The target is a peptidase MA-like domain-containing protein from Lentzea.

Target sequence: MDVVIPASDAELVSLVGPAFKDMAGIAIRDGAAQRVVLNRVRAAPLSDLELGVLLRHEITHVATRDQTSDSAPLWLVEGFADWVAFRGTGLGLREAAPLLTAEVSGLPTDFSGPGRDLAYQQAYSIMVFLQSRLGERGVVEFFLKNASRSGVDAGAVDVAGWREFLRTAIG

Starting binder: QVDEAYGSPGWFSKRSKKAADLPDADPRRTVTIDKPGSNALAEAGPDEIIRFFRGLEPTPDERRRIREAARAR

Predicted structure:
Amino acid sequence: MDVVIPASDAELVSLVGPAFKDMAGIAIRDGAAQRVVLNRVRAAPLSDLELGVLLRHEITHVATRDQTSDSAPLWLVEGFADWVAFRGTGLGLREAAPLLTAEVSGLPTDFSGPGRDLAYQQAYSIMVFLQSRLGERGVVEFFLKNASRSGVDAGAVDVAGWREFLRTAIG
Amino acid sequence: QVDEAYGSPGWFSKRSKKAADLPDADPRRTVTIDKPGSNALAEAGPDEIIRFFRGLEPTPDERRRIREAARAR
């Protein structure tokens, strides 16, 4: 698999488009070929640990692409990729999700706007919550079941239980 | 071909979907890593997927080459 690191913003924009030039990494599929594109400005200051998390996140997208429906909710797809990416790092939830609070009212939906960093951290914490109830195998089974479907059932995640989990884990 | 793009947060990324014809990559800015570039998990069960994810760690040499390419001018 190729990891491409464009030398300039112009080259990055030519590969991924202007809307994504501020992403640290992007998994792109072109037919049978998949590549990871890194924003060198965002990737260069990362510690070895942080770079490992970034790369594992993108490789997870590459590895699960054919099991992920185009209509799969972003909290599931991005949350699962982070759940895989943070495995084995030794980071607690507060360290991996420093913006996170227990003040959650629903599943995150905006992964491209000003609140996107919080949305990603919330999505990750949903997967950690699911692990606390289902175990590691159960999280993978949950992902396979719900990422391959058109739409996720409204009750698929116990939001009140997730909120209570956060109060305990962050509190 | 229609392609999708998935972004990495790290702590910083975003996701998108779009079709793209990518230009040929500059070999000086491309690092080949020993990881599947295709859907190796299409028929895998949960235990196989968990074992696969435990093997996702890029080698220290792969990470070093990526970091050097990211920091080069």

All structures and binding outcomes here are computational predictions, not measurements.

## Trial 1: P46N

P46N alters the first helix of the starting binder, the initial reference, where the proline rests against target R137 and E141. The thing to know about P46N is that it weakens the predicted interaction, so it is dropped. The variant cannot be placed reliably on the target. Asparagine may lack the rigidity and nonpolar surface that proline supplies here.

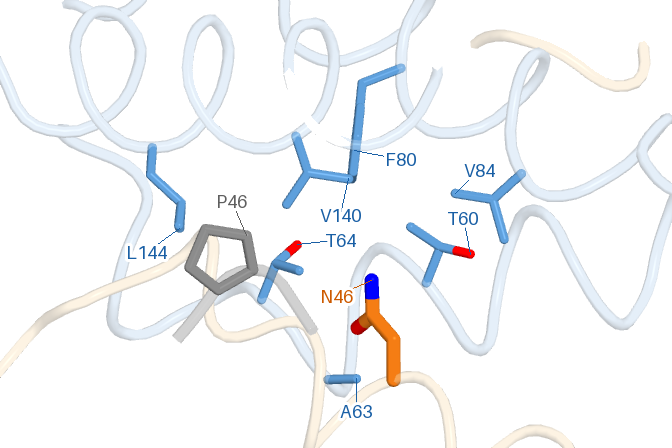
P46N overlaid on the earlier pose near target V140 and L144, with the old side chain gray, the new one orange and target residues blue. Dashes in these pictures mark polar contacts in a single prediction; the text counts only contacts that most of the models share.

## Trial 2: V31L, L41Y, R73A

Binder V31, in the second strand, pairs backbones with target V3. Loop residue L41 contacts target A63 and Q67, while the binder's terminal R73 grazes target R40. V31L, L41Y and R73A may together render the binder less potent than the reference, the prediction suggests, and are not kept. Without a dependable pose, the cause remains open.

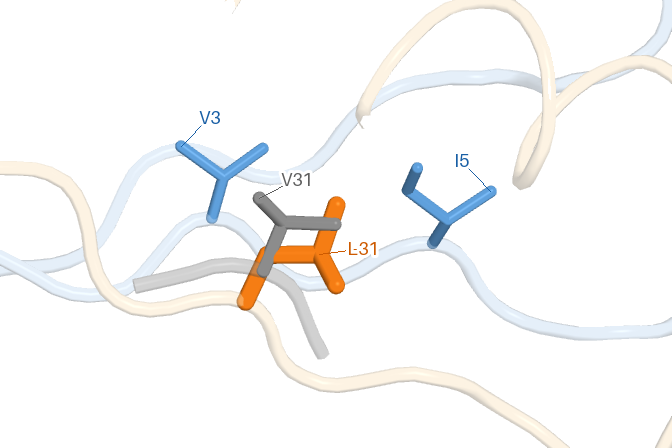
V31L beside target V3 and I5.

## Trial 3: Q1M, R28Q, I50L, A70L

In the binder's loops, Q1 brushes target D30 and G31, and R28 has no regular partner. In its helices, I50 meets target R137 and V140, and A70 meets target A44. With all four mutations made, the predicted outcome for binding is an improvement, and this becomes the reference.

Binder L70 now reaches target I5, L38, A43 and L51 as well as A44, and L50 adds target E136. Binder M1 and Q28 make no lasting contact. Leucine plausibly fills a hydrophobic pocket too deep for alanine, but the pose also shifts, and no single mutation can take the credit.

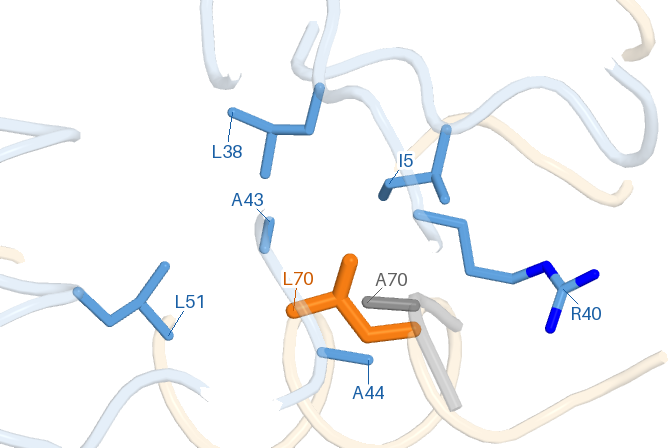
A70L among target I5, L38, A43, A44 and L51.

## Trial 4: V2P, P27A, R54E

Binder loop residues V2 and P27 and first-helix R54 have no consistent target contacts in the reference. The thing to know about V2P, P27A and R54E is that together they strengthen the modelled interaction, and all enter the reference.

Binder P2 settles against target V16 and I28, while A27 and E54 only skim target A7 and R87, respectively. The pose moves again, and binder D3 gains backbone hydrogen bonds to target R29 and D30. The new nonpolar contact may help, as may removing a positive charge near target R87.

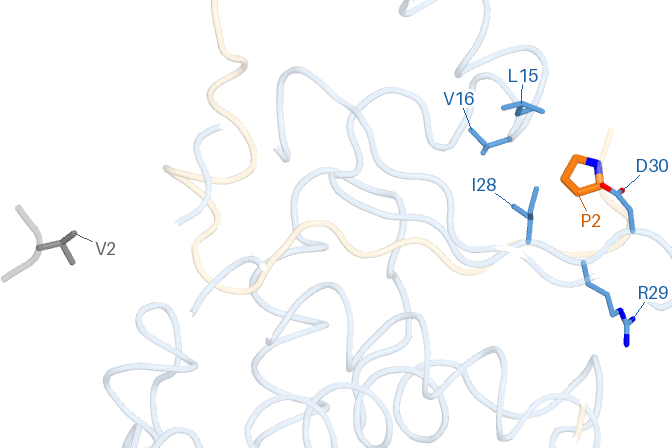
V2P near target V16 and I28, with the old binder overlaid on the new pose.

## Trial 5: S13K, V31N, K35H

Binder loop residues S13 and K35 touch target D117 and I59, respectively, and strand residue V31 pairs with target V3. S13K, V31N and K35H may leave the binder less potent in the model, so the reference stands.

Binder K13 loses hold of target D117, while N31 and H35 keep their predecessors' contacts. The lost contact may matter, or polar asparagine may suit a strand beside target valine poorly.

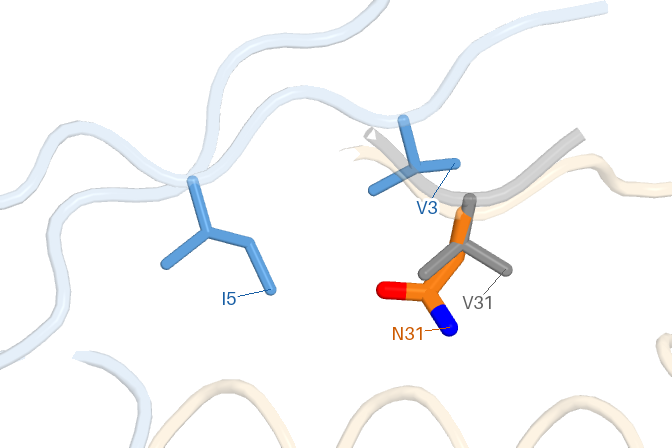
V31N beside target V3 and I5.

## Trial 6: S8M

Binder S8, in the first strand, pairs backbones with target A24 and G25 and touches H57. It is changed to methionine, and predicted binding stays about level, so serine remains. Methionine keeps these contacts, reaches target L54 and adds a backbone hydrogen bond to target E58. The shared backbone pairing may be what counts most.

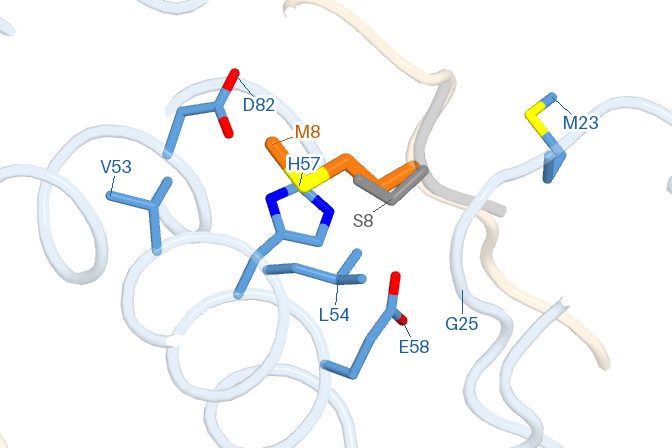
S8M near target G25, L54, H57 and E58.

## Trial 7: D3S

Binder D3, also in the first strand, hydrogen-bonds with target R29, D30 and G31, though its charge lies close to that of D30. The thing to know about D3S is that it leaves the predicted interaction essentially alone, and it is not adopted. Serine bonds only with target R29, so relief from repulsion may offset the lost hydrogen bonds.

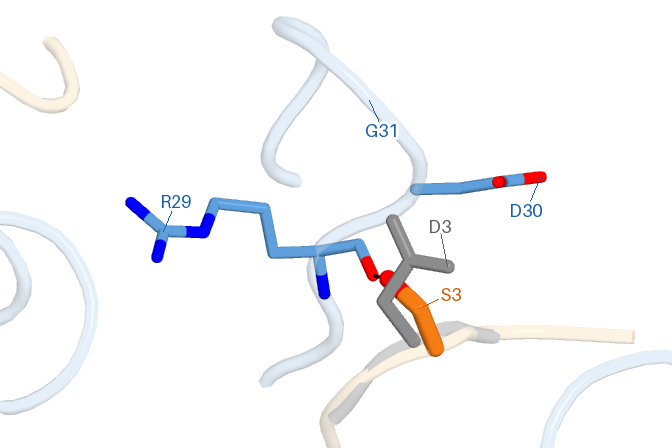
D3S beside target R29, D30 and G31.

## Trial 8: P2R

Binder P2 lies against target V16 and I28. P2R is expected to leave the binder about as potent as the reference, which keeps its proline. Arginine retains both partners, reaches target F20 and hydrogen-bonds to the V16 backbone. Binder M1 and D3 lose contacts, however, perhaps cancelling the gain.

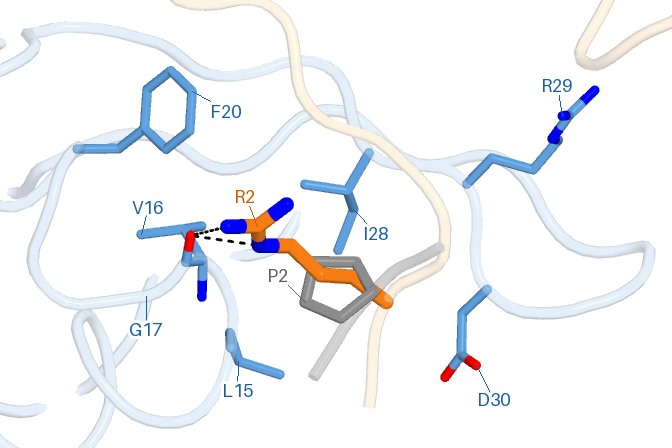
P2R near target V16, F20 and I28.

## Trial 9: P9M, K17Q, T30V

In the binder's loops, P9 touches target M23 and Y120, while K17 forms a salt bridge with target D117 and a backbone hydrogen bond to R42. Binder strand residue T30 meets target D2. All three are mutated, and the computed outcome is little change, so none is kept.

Binder M9 extends to target D22 and R116, Q17 gives up the salt bridge, and V30 stays against target D2. Gains and losses may balance.

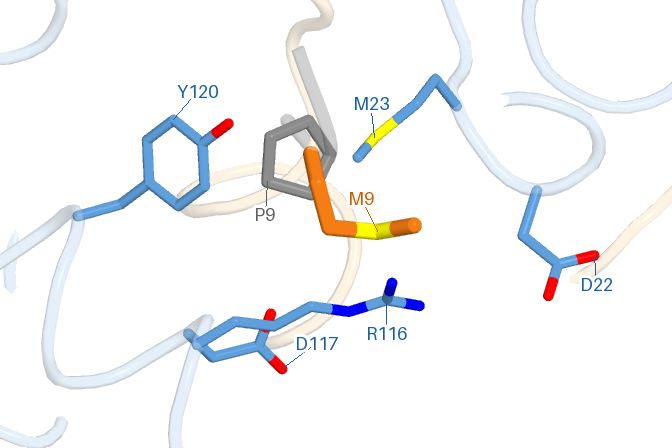
P9M among target D22, M23, R116 and Y120.

## Trial 10: P2L, D3N, F53Y, L70M

Binder P2 contacts target V16 and I28, and D3 bonds to target R29 through G31. On the binder's helices, F53 meets target T64, F80 and V84, and L70 occupies the pocket at target I5 and L38. The thing to know about these four mutations is that they hardly alter predicted binding, and the reference is unchanged.

Binder L2 and N3 disengage, while Y53 holds target F80 and V84, and M70 keeps most of the pocket. Similar bulk on the helices probably preserves the fit.

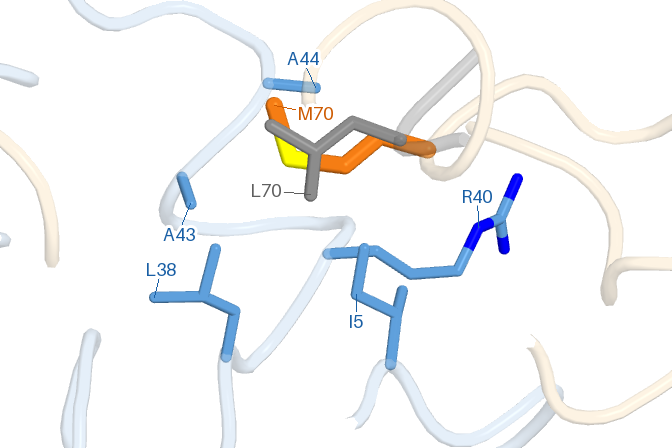
L70M among target I5, L38, R40, A43 and A44.

## Trial 11: S38T

Binder loop residue S38 sits just within reach of target Q34, V62 and A63. By prediction, S38T may leave the binder about equally potent, and it is not carried forward. Threonine makes closer contact with target Q34, but its extra methyl group seems to add little.

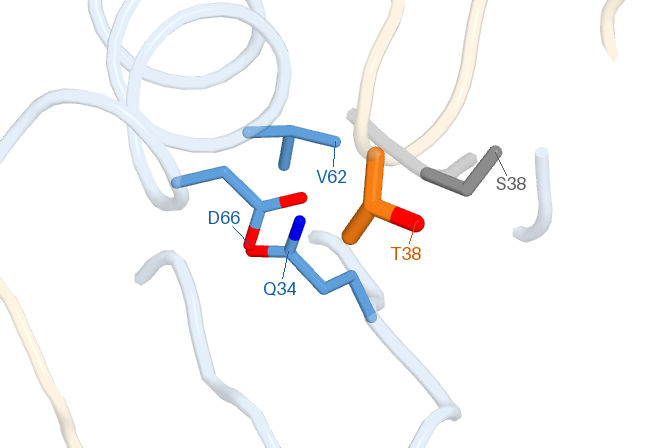
S38T near target Q34, V62 and D66.

## Trial 12: A27L, L41R, L70D

In the binder's loops, A27 grazes target A7 and L41 rests on target A63. Binder L70 sits among target I5, L38, A43 and A44. The three mutations are made, the outcome is a large decline in predicted binding, and all are discarded.

Binder D70 hydrogen-bonds with target R40 and A44 but loses I5, L38 and A43. Binder R41 only brushes target A63 and D66, and L27 remains peripheral. Placing charges against nonpolar surfaces is the likely cost, though the mutations' shares cannot be separated.

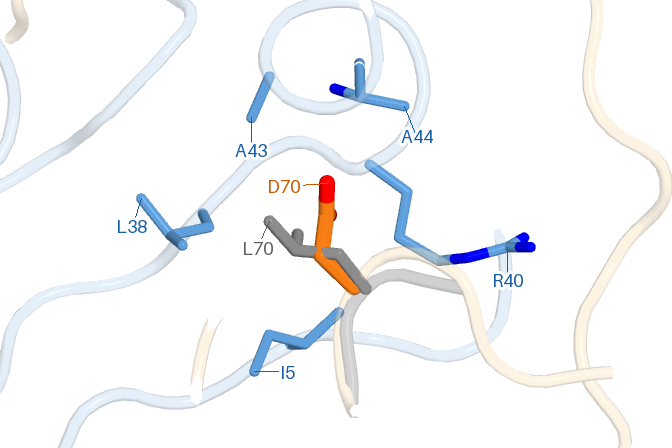
L70D among target I5, L38, R40, A43 and A44.

## Trial 13: G7L, L22Q, R29I

Binder strand residues G7 and R29 hydrogen-bond through their backbones to target Y120 and I5, respectively, and loop residue L22 leans on target R40 and V41. The thing to know about this set is that it weakens the computed interaction, so it is dropped.

Both backbone bonds survive, and binder L7 adds target F20 and M23. However, binder Q22 scarcely reaches the target, and E4 loses a salt bridge to target R29. These losses may outweigh the added packing.

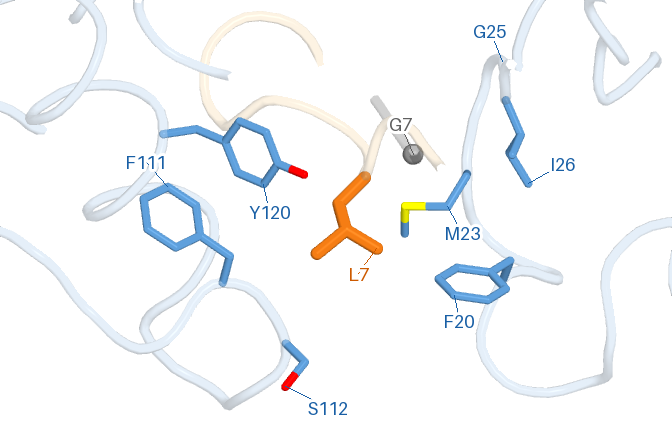
G7L near target F20, M23 and Y120.

## Trial 14: P23D

The backbone of binder loop residue P23 hydrogen-bonds to target R40. P23D may render the binder less potent than the reference, according to the model, so proline stays. Aspartate keeps the bond, but binder A19 and A20 lose contacts with target R42 and V41. Proline probably holds this loop in a shape that presents those neighbours to the target.

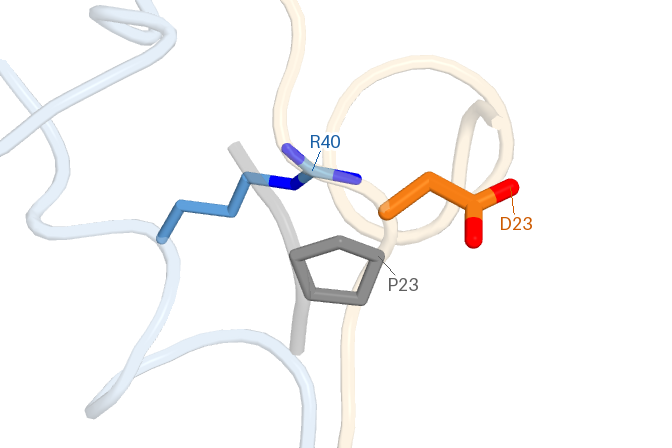
P23D beside target R40.

## Trial 15: I49L

Binder I49, in the first helix, lies against target V140 and L144. It is changed to leucine, predicted binding improves, and the variant becomes the reference. Leucine has the same partners, so local contacts do not explain the gain. Its different branching may seat the binder better, since binder K14, K35 and S38 gain contacts with target P98, M1 and Q34, respectively.

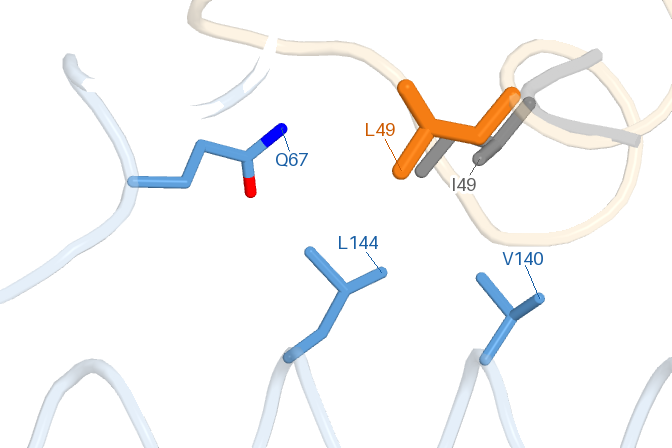
I49L near target Q67, V140 and L144.

## Trial 16: A20Q, P58R, I66K

In the binder's loops, A20 pairs backbones with target V41 and touches P45, while P58 meets target L55. Binder I66, in the second helix, contacts target V3 and L55. The thing to know about these mutations is that together they greatly weaken the predicted interaction, and none is kept.

Binder Q20 and R58 lose their partners. Binder K66 stays in place but brings a charge to a hydrophobic patch. Any of these could contribute.

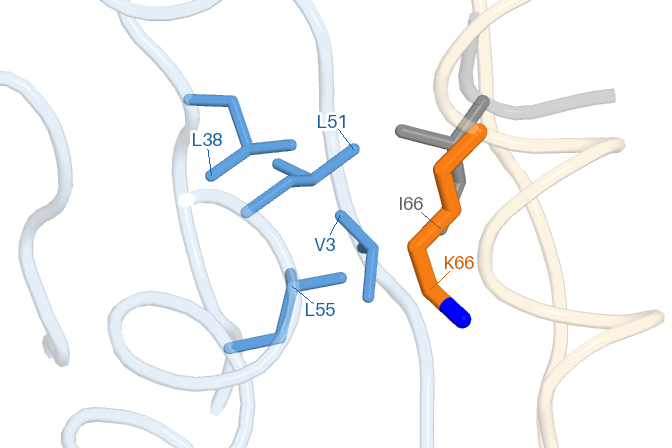
I66K among target V3, L38, L51 and L55.

## What the predictions favor

The best design carries Q1M, V2P, P27A, R28Q, I49L, L50 in place of isoleucine, R54E and A70L. It is predicted to bind far better than the start, with a confidently modelled interface.

Final binder: MPDEAYGSPGWFSKRSKKAADLPDADAQRTVTIDKPGSNALAEAGPDELLRFFEGLEPTPDERRRIREALRAR

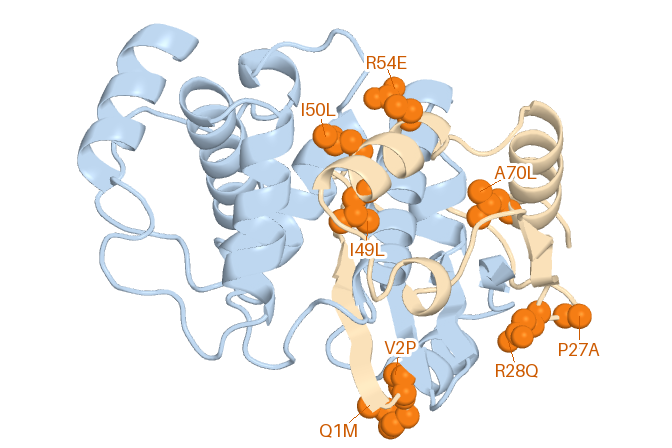
The final complex, with the target pale blue, the binder pale orange and side chains that differ from the start as orange spheres.

The predictions favor a binder that pairs its strands with the target's and covers the nearby nonpolar patches. Binder residues 3 to 8 run along target A24 to R29, and binder residues 29 to 35 along target M1 to I5. Valine is the safer choice at binder position 31, although its replacements appear only alongside other mutations.

On the binder's helices, the favored side chains are hydrophobic: leucines at 49 and 50 around target V140, an aromatic ring at 53 against target F80 and V84, isoleucine at 66 against target V3 and L55, and leucine or methionine at 70 beside target I5 and A43. The predictions also favor keeping binder P23 and P46, each supported by a single mutation, and less certainly the nonpolar A20, L22, L41 and P58.

Binder positions 2, 3, 8 and 38 tolerate some variation, and extra contacts alone do not ensure a predicted gain. The main thing to avoid is charge at the hydrophobic contacts: both of the steepest predicted declines involve it, at binder positions 41 and 70 or 58 and 66.